The target was D-ribose pyranase from Actinomycetes.

Target sequence: MSNSPSNSADDNQLRKVHRMINGSVTHPDVLAALARAGHTSKVLIADGHFPAATLLSPQVPRVFLNYAPGLLSVSDVLGPLLEAVEVQDVVAATFEDGSKPPIWEDYLRLLPDHLHLGEVKGSELTTAFTDQELGLAILTGELRAASCIVLTLGLRTS

Starting nanobody, numbered sequentially along the chain: DVQLVESGGGLVNPGGSLRLSCAASGRTDSIIGMGWFRQAPGKEREFVVAIIGGYLIPDAVSLEGRFTISRDNAKNTVYLQINSLRPEDTAVYYCASQRPGGLGGSFDEDDIDYWGQGTLVTVSS

Structure prediction before any mutation:
């Protein structure tokens, strides 16, 4: 990273800061939480209906990406996150009858082929993690029902 | 424009079970959460159990898992199964529903948009 003294010659400091972050995730609070997370830590990406204030302990770090209804979607968050971290396991919510919510079409498109997509009914979602495993909860504006997904972080290989 | 109608209340013996129903009508496409509160004589209304967006908020620890909610989406109806009834469970039970909105979804009394009229459960002593 270089720090140019000229405002006119090479982008202001603001333009240089934008180009210093070369990963798919640029959100500073997400990056900080991921940097603290270790192997086997879990990340919850929650839809806009998930009652985080009730179901998660206060100690679980939260990042709010629910800018407006439908924004961001869980899929908007999942894609860049999969590029930024190694994931060894994935568990996603289903409806109570076990059928797959609509968002599962996005999961099948976004997830690498080697990851098996596990299932958990929405009513049992919190069995997919403990408070101490959960290194980050990302709360989105996703409107599709039962669209929560839990990632287990793996070892970086490159 | 949502109406909630509870049914199934009545007199029961201690140790018995009861199933309450709450049918929603009107603008039911605006409902994201449904659940139950209760109010015993001389007490504040308290949360019992709810489903929000398909996620279960279980009964309070003090209720010891005796209260279970289920939902029939086709009928826009939720059910409250009450097991191992005790005299202190005597209360008016209220169905409640909420629209989408709020920060991260909660089922607090302040977040309830529609209430039913309530159904009385009396547990004999």

All structures and effects on binding described here were predicted by computation, and none was measured.

The first variant combined Y55T and G105I, and the modelled interaction became weaker. In the starting binder, Tyr55 of CDR2 hydrogen-bonded to the target's Asp47 and to the backbone of Ser147 and Cys148, and lay against His49, Phe50, Pro51, Gly122, Leu125 and Ala146. The binder's Gly105, in CDR3, only grazed the target. The variant could not be placed reliably. Threonine is probably too short to replace both the ring and its hydroxyl, although the two substitutions were not separated.

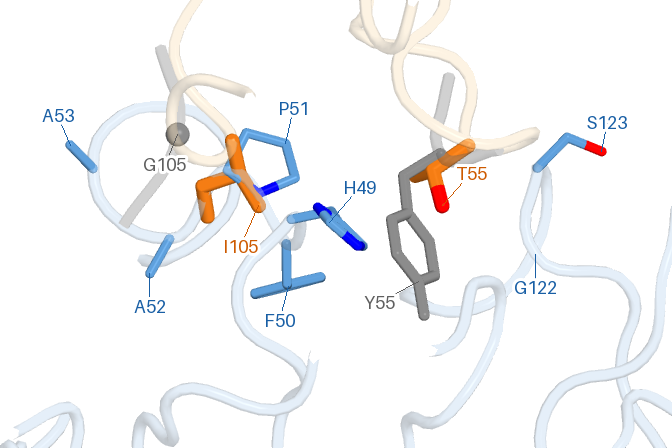
Y55T and G105I laid onto the parent's pose near target His49, Phe50 and Pro51, with old side chains gray, new ones orange and target residues blue. In every panel, a dashed line is a polar contact in that particular model; the text goes by what most predictions agree on, which may be fewer bonds.

G53A, in CDR2, left the modelled interaction about the same. Glycine had brushed the target's His49, Ala145 and Ala146, and the added methyl group rested on His49. This small contact brought no evident benefit, so the starting design remained the parent sequence.

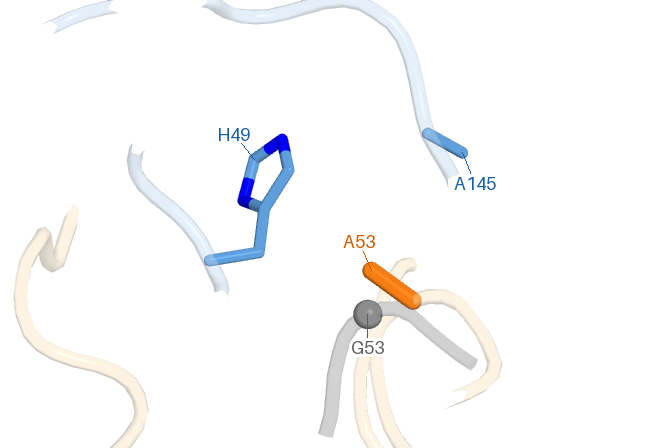
G53A beside target His49 and Ala145.

With G104L, in CDR3, the design was level with its parent by the score. Leucine exchanged the glycine's faint contacts with target Phe50, Pro51 and Ala52 for packing against Phe64. An aliphatic side chain suits an aromatic neighbour, but the pairing gave no clear advantage here and was not kept.

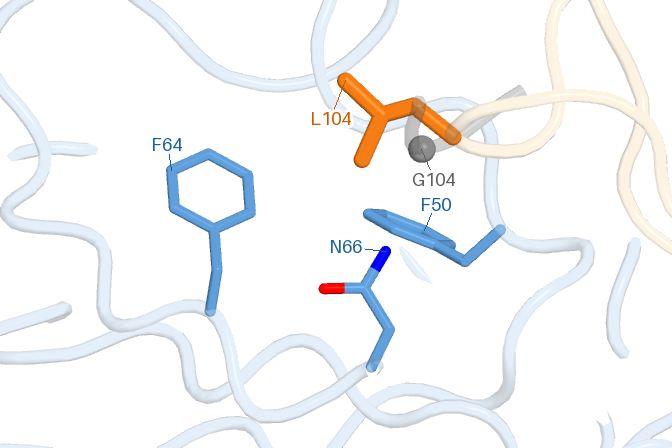
G104L with target Phe50, Phe64 and Asn66.

Together, G53N, L56F and S106L weakened the modelled interaction. In the parent sequence, Leu56 of CDR2 leaned on the target's Ser123, Gly53 sat at the edge of the interface, and Ser106 of CDR3 had no lasting contact. All three side chains grew, which may have disturbed the fit of the loops, but there was no dependable pose to show this.

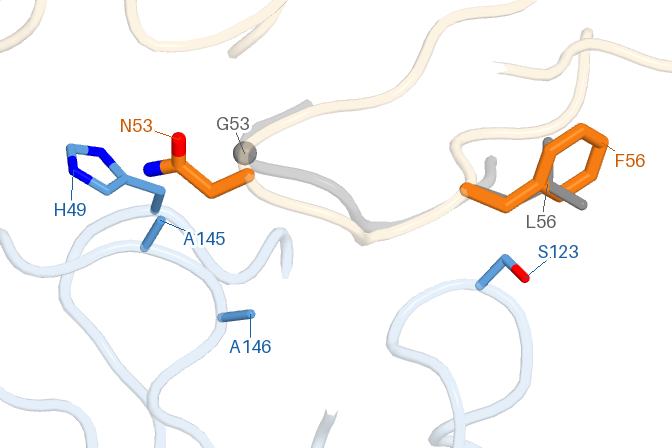
G53N and L56F near target His49, Ser123, Ala145 and Ala146.

The variant carrying Y55W and G105L was inferior by the score, and its position on the target was uncertain. Tryptophan is aromatic like the binder's Tyr55, but it is broader and lacks the hydroxyl suited to the target's Asp47. Leucine also added bulk where Gly105 had skimmed target His49, Phe50 and Pro51. Either change could have been responsible.

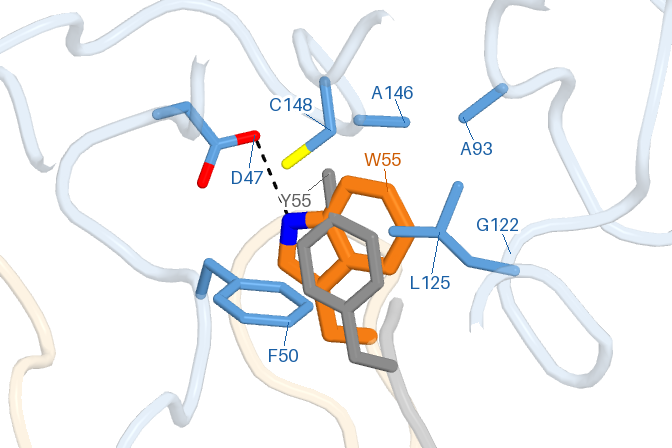
Y55W among target Asp47, Phe50, Leu125 and Cys148.

A weaker modelled interaction followed I32L, G53M and S106T. The binder's Ile32, in CDR1, had packed against the target's His49, with binder Gly53 close to the same residue. Since alanine had been tolerated at position 53, the much longer methionine may have exceeded the available room. No trustworthy complex emerged to distinguish this from effects of the other substitutions.

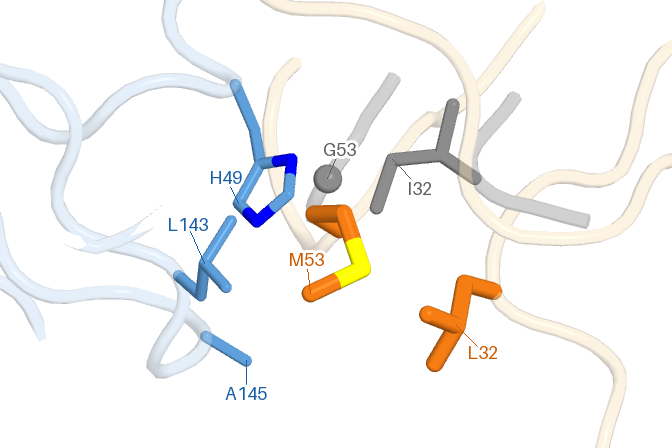
G53M and I32L near target His49, Leu143 and Ala145.

Pairing I52F with Y55V gave a design inferior by the score, with no well-defined binding mode. The binder's Ile52, in CDR2, had made only slight contact with target His49, whereas Tyr55 had been surrounded by target residues. Valine has neither the reach of tyrosine nor a side-chain donor for the target's Asp47, and a new ring at position 52 apparently did not compensate.

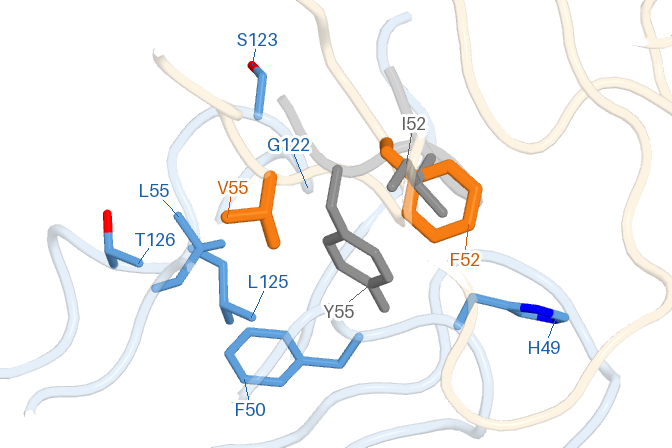
Y55V and I52F with target His49, Phe50, Gly122 and Leu125.

G54R alone made the modelled interaction weaker. This CDR2 glycine had lain lightly against the target's Glu96, Gly122 and Ser123. Arginine might have been expected to pair with the glutamate, but the variant found no convincing pose. A long, charged side chain seemed poorly suited to the position next to the binder's Tyr55.

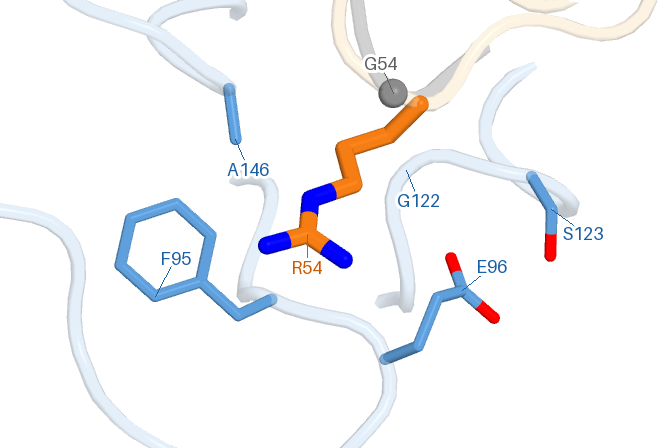
G54R near target Phe95, Glu96, Gly122 and Ser123.

The adjacent substitutions Y55R, L56I and I57V proved inferior by the score. The binder's Leu56 and Ile57 had rested on target Ser123 and Pro51, respectively, and their replacements were conservative. Arginine at position 55 was the likelier cause, because the tyrosine's surroundings were largely nonpolar despite the target's Asp47. The variant's own contacts could not be established.

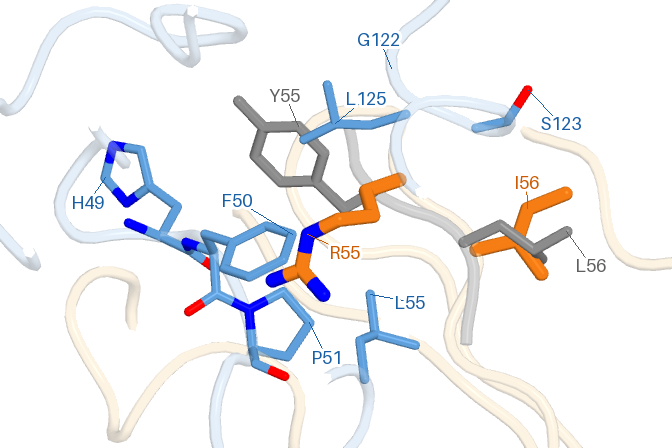
Y55R and L56I laid onto the parent's pose near target Phe50, Pro51, Ser123 and Leu125.

When I52N, G105Y and S106G were introduced, the modelled interaction weakened. None of the original residues had done more than graze the target, and the variant's placement was unreliable, so the contacts did not explain the result. Moving a glycine from position 105 to 106 may have altered the conformations open to CDR3.

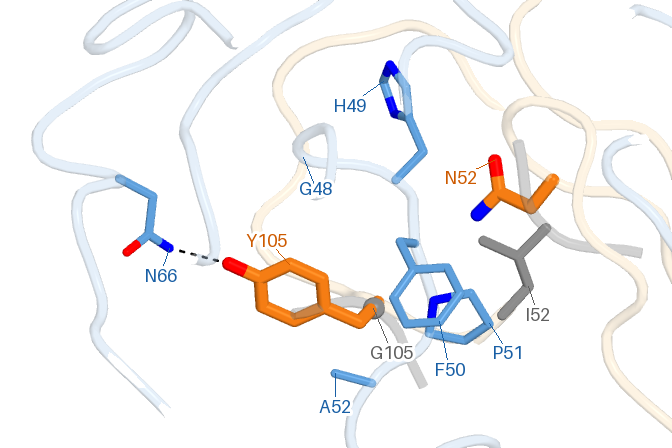
G105Y and I52N beside target His49, Phe50, Pro51 and Asn66.

Y55M, L56V and G104L produced a variant inferior to the parent sequence by the score, and its pose was unresolved. G104L had been neutral alone, which pointed toward the CDR2 changes. Methionine is hydrophobic but offers no flat ring and no hydroxyl for the target's Asp47, while valine shortened the side chain that had reached target Ser123.

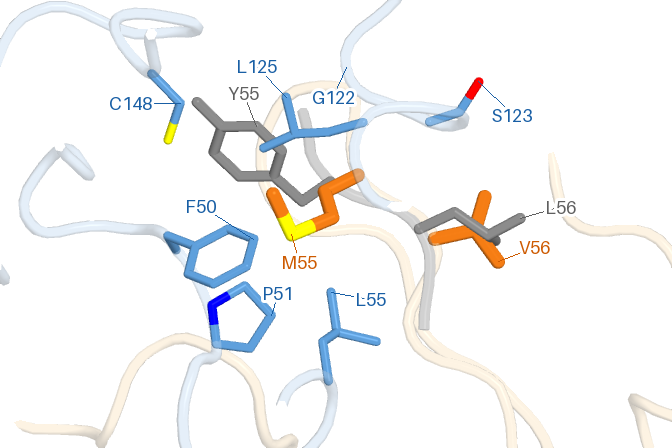
Y55M and L56V superposed on the parent's pose near target Phe50, Ser123, Leu125 and Cys148.

The combination of I32Y, G54Y and Y55D weakened the modelled interaction. It put large rings where the binder had met target His49 and Gly122, and a short carboxylate in place of the tyrosine that had bonded to target Asp47. Lost packing and repulsion between the acids were plausible penalties, though no credible pose was available to confirm either.

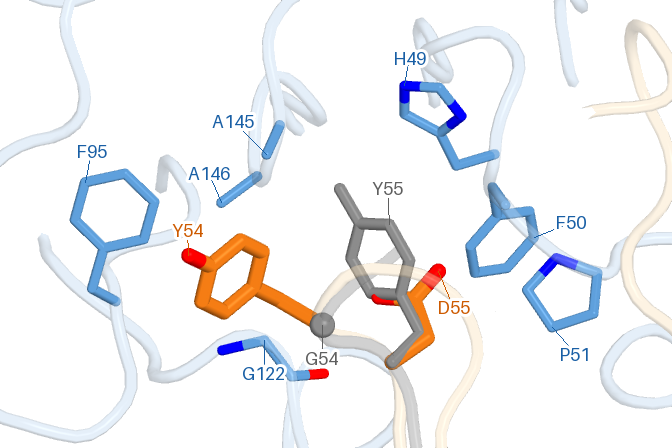
Y55D and G54Y laid onto the parent's pose near target His49, Phe50, Phe95 and Gly122.

Within CDR3, L103I and G105I together were inferior by the score. The binder's Leu103 had only just reached target Asn66, Gly105 had been similarly peripheral, and the new contacts were indeterminate. Isoleucine branches close to the backbone and may have restricted the loop. Each variant that had replaced Gly105 had fared worse, but always with other substitutions present.

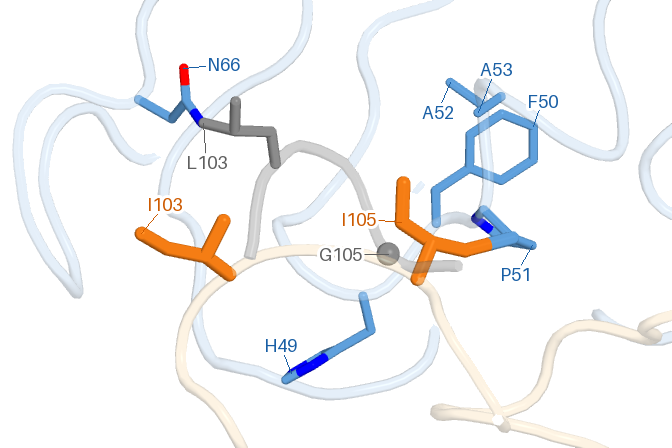
G105I and L103I near target His49, Phe50, Pro51 and Asn66.

With I32L and G102R, the modelled interaction became stronger. Leucine at position 32 preserved the packing against target His49, and the binder's Arg102 lightly touched target Gly48 and His49, where glycine had had no steady partner. The unchanged Leu103 of the binder now packed against the target's Pro69 and Gly141. The benefit may therefore have come from a repositioned CDR3, although neither substitution could be credited alone. Both entered the parent sequence.

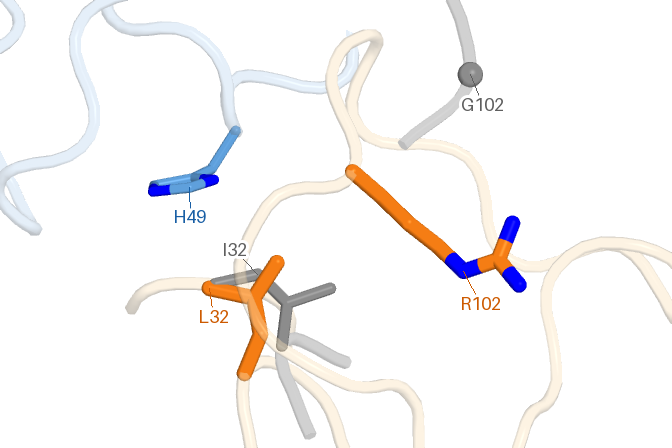
I32L and G102R with target His49.

G54V made the modelled interaction much stronger. Where glycine had offered only glancing contacts, valine packed against the target's Phe95, Gly122 and Ala146, and its backbone hydrogen-bonded to that of target Ser123. The binder's Tyr55 lost its bond to the backbone of target Ser147, evidently an affordable cost. Set beside the earlier arginine, the result suggested that this patch favored a compact nonpolar group, which could cover the phenyl ring while letting the backbones approach. Val54 was carried forward.

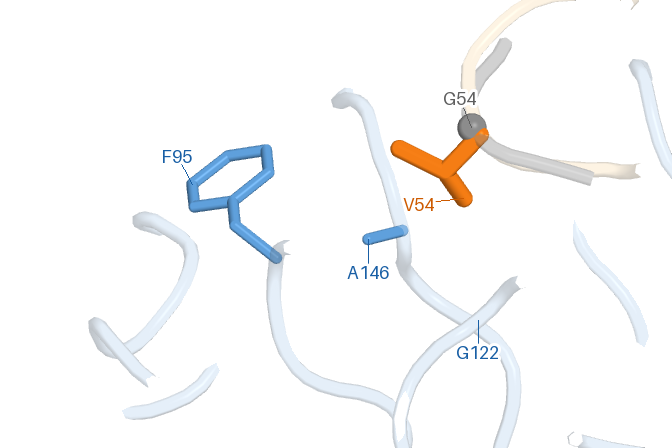
G54V among target Phe95, Gly122 and Ala146.

Against this parent sequence, I52R with Y55W was far inferior by the score. Arginine turned a slight contact with target His49 into a hydrogen bond to its backbone. Tryptophan kept a hydrogen bond to target Asp47 and the tyrosine's packing partners, and also reached target Leu125 and Ala146. However, the binder's Val54 lost both its packing against target Gly122 and its backbone bond to Ser123. One or both larger residues may have shifted CDR2, gaining contacts at the expense of a neighbour's more valuable ones. Neither was retained.

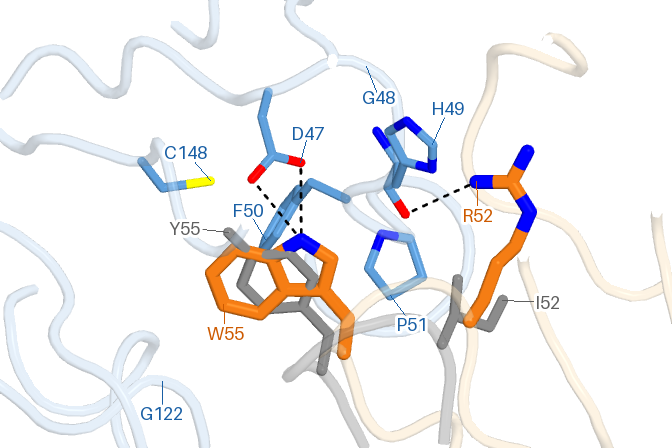
Y55W and I52R with target Asp47, His49, Phe50 and Gly122.

The single substitution L103R weakened the modelled interaction. Leucine had lain against the target's Gly48, Ala68, Pro69 and Gly141, whereas arginine merely brushed Asn66. The backbone bond between binder Gly104 and target Gly48 also disappeared. New packing of binder Ile52 on target Pro51, and of binder Tyr55 on target Leu125, did not make up the loss. The small, uncharged residues of this patch probably offered little to a guanidinium group, and Leu103 stayed.

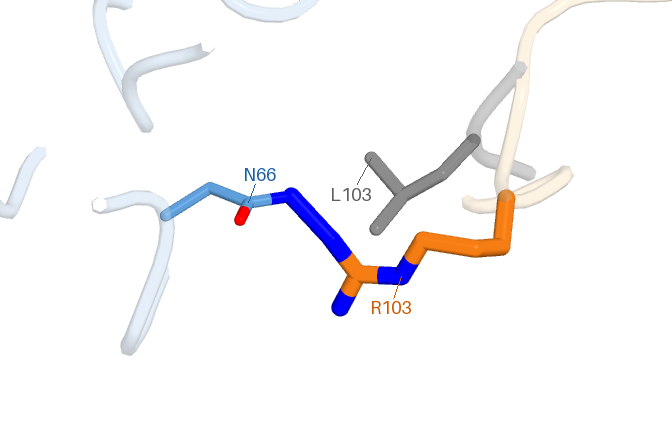
L103R near target Asn66, with the parent binder laid onto the variant's pose.

The variant with L56N, I57L and G104H was superior by the score. The binder's Asn56 packed against target Ser123, where leucine had only grazed target Leu55, and Leu57 preserved the contacts with target Pro51 and Thr54. Histidine at position 104 kept the backbone bond to target Gly48, packed against Ala46, Gly48, Asn66 and Leu139, and hydrogen-bonded to the backbone of Phe50 and Thr140. Elsewhere, binder Ile52 and Tyr55 gained packing on target Pro51 and Leu125, respectively, while binder Leu103 lost target Ala68 and Pro69. An imidazole can both pack and satisfy backbone polar groups, which may explain the gain, but its effect was not isolated, and the neutral leucine at this position had been tested in a different parent. All three substitutions were kept.

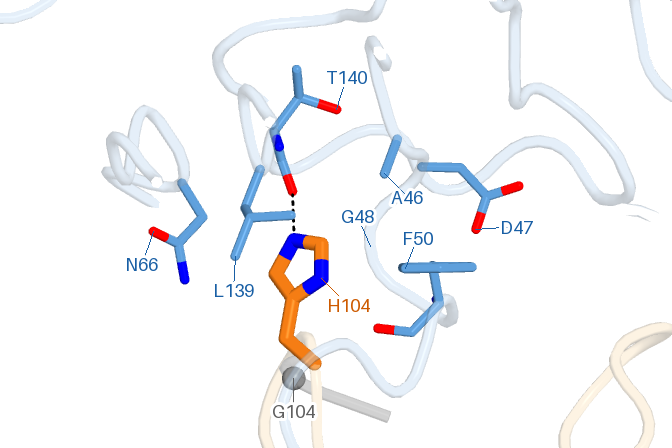
G104H among target Ala46, Gly48, Phe50, Asn66, Leu139 and Thr140.

This variant was the best overall. It carried I32L, G54V, L56N, I57L, G102R and G104H, its interface was confidently predicted, and its modelled interaction was much stronger than that of the starting nanobody.

Final sequence: DVQLVESGGGLVNPGGSLRLSCAASGRTDSILGMGWFRQAPGKEREFVVAIIGVYNLPDAVSLEGRFTISRDNAKNTVYLQINSLRPEDTAVYYCASQRPGRLHGSFDEDDIDYWGQGTLVTVSS

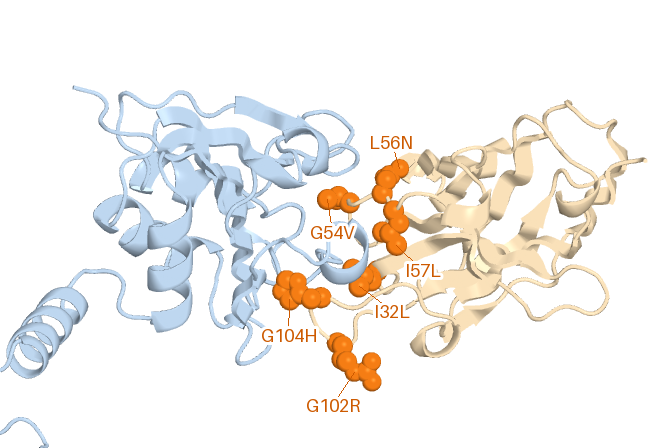
The whole final complex, with the target pale blue, the binder pale orange and side chains that differ from the start as orange spheres.

The predictions favored a binder anchored by Tyr55, with its ring among the target's His49, Phe50, Pro51 and Leu125 and a hydrogen bond to Asp47. Beside it they favored a compact hydrophobic residue at position 54, where valine covered target Phe95 and formed a backbone bond to Ser123, the only gain traced to a single substitution. In CDR3, the preferred design had nonpolar Leu103 against target Gly48 and Gly141, and a polar ring, His104, able to bond to the target's backbone. Aliphatic residues at binder positions 32, 52 and 57 gave support around target His49 and Pro51, and binder Asn56 met target Ser123.

The predictions disfavored arginine at binder positions 54 and 103. On the less direct evidence of combined substitutions, they also argued against replacing Tyr55 or Gly105, going beyond alanine at position 53, or adding bulk to CDR2 that cost Val54 its close approach to the target.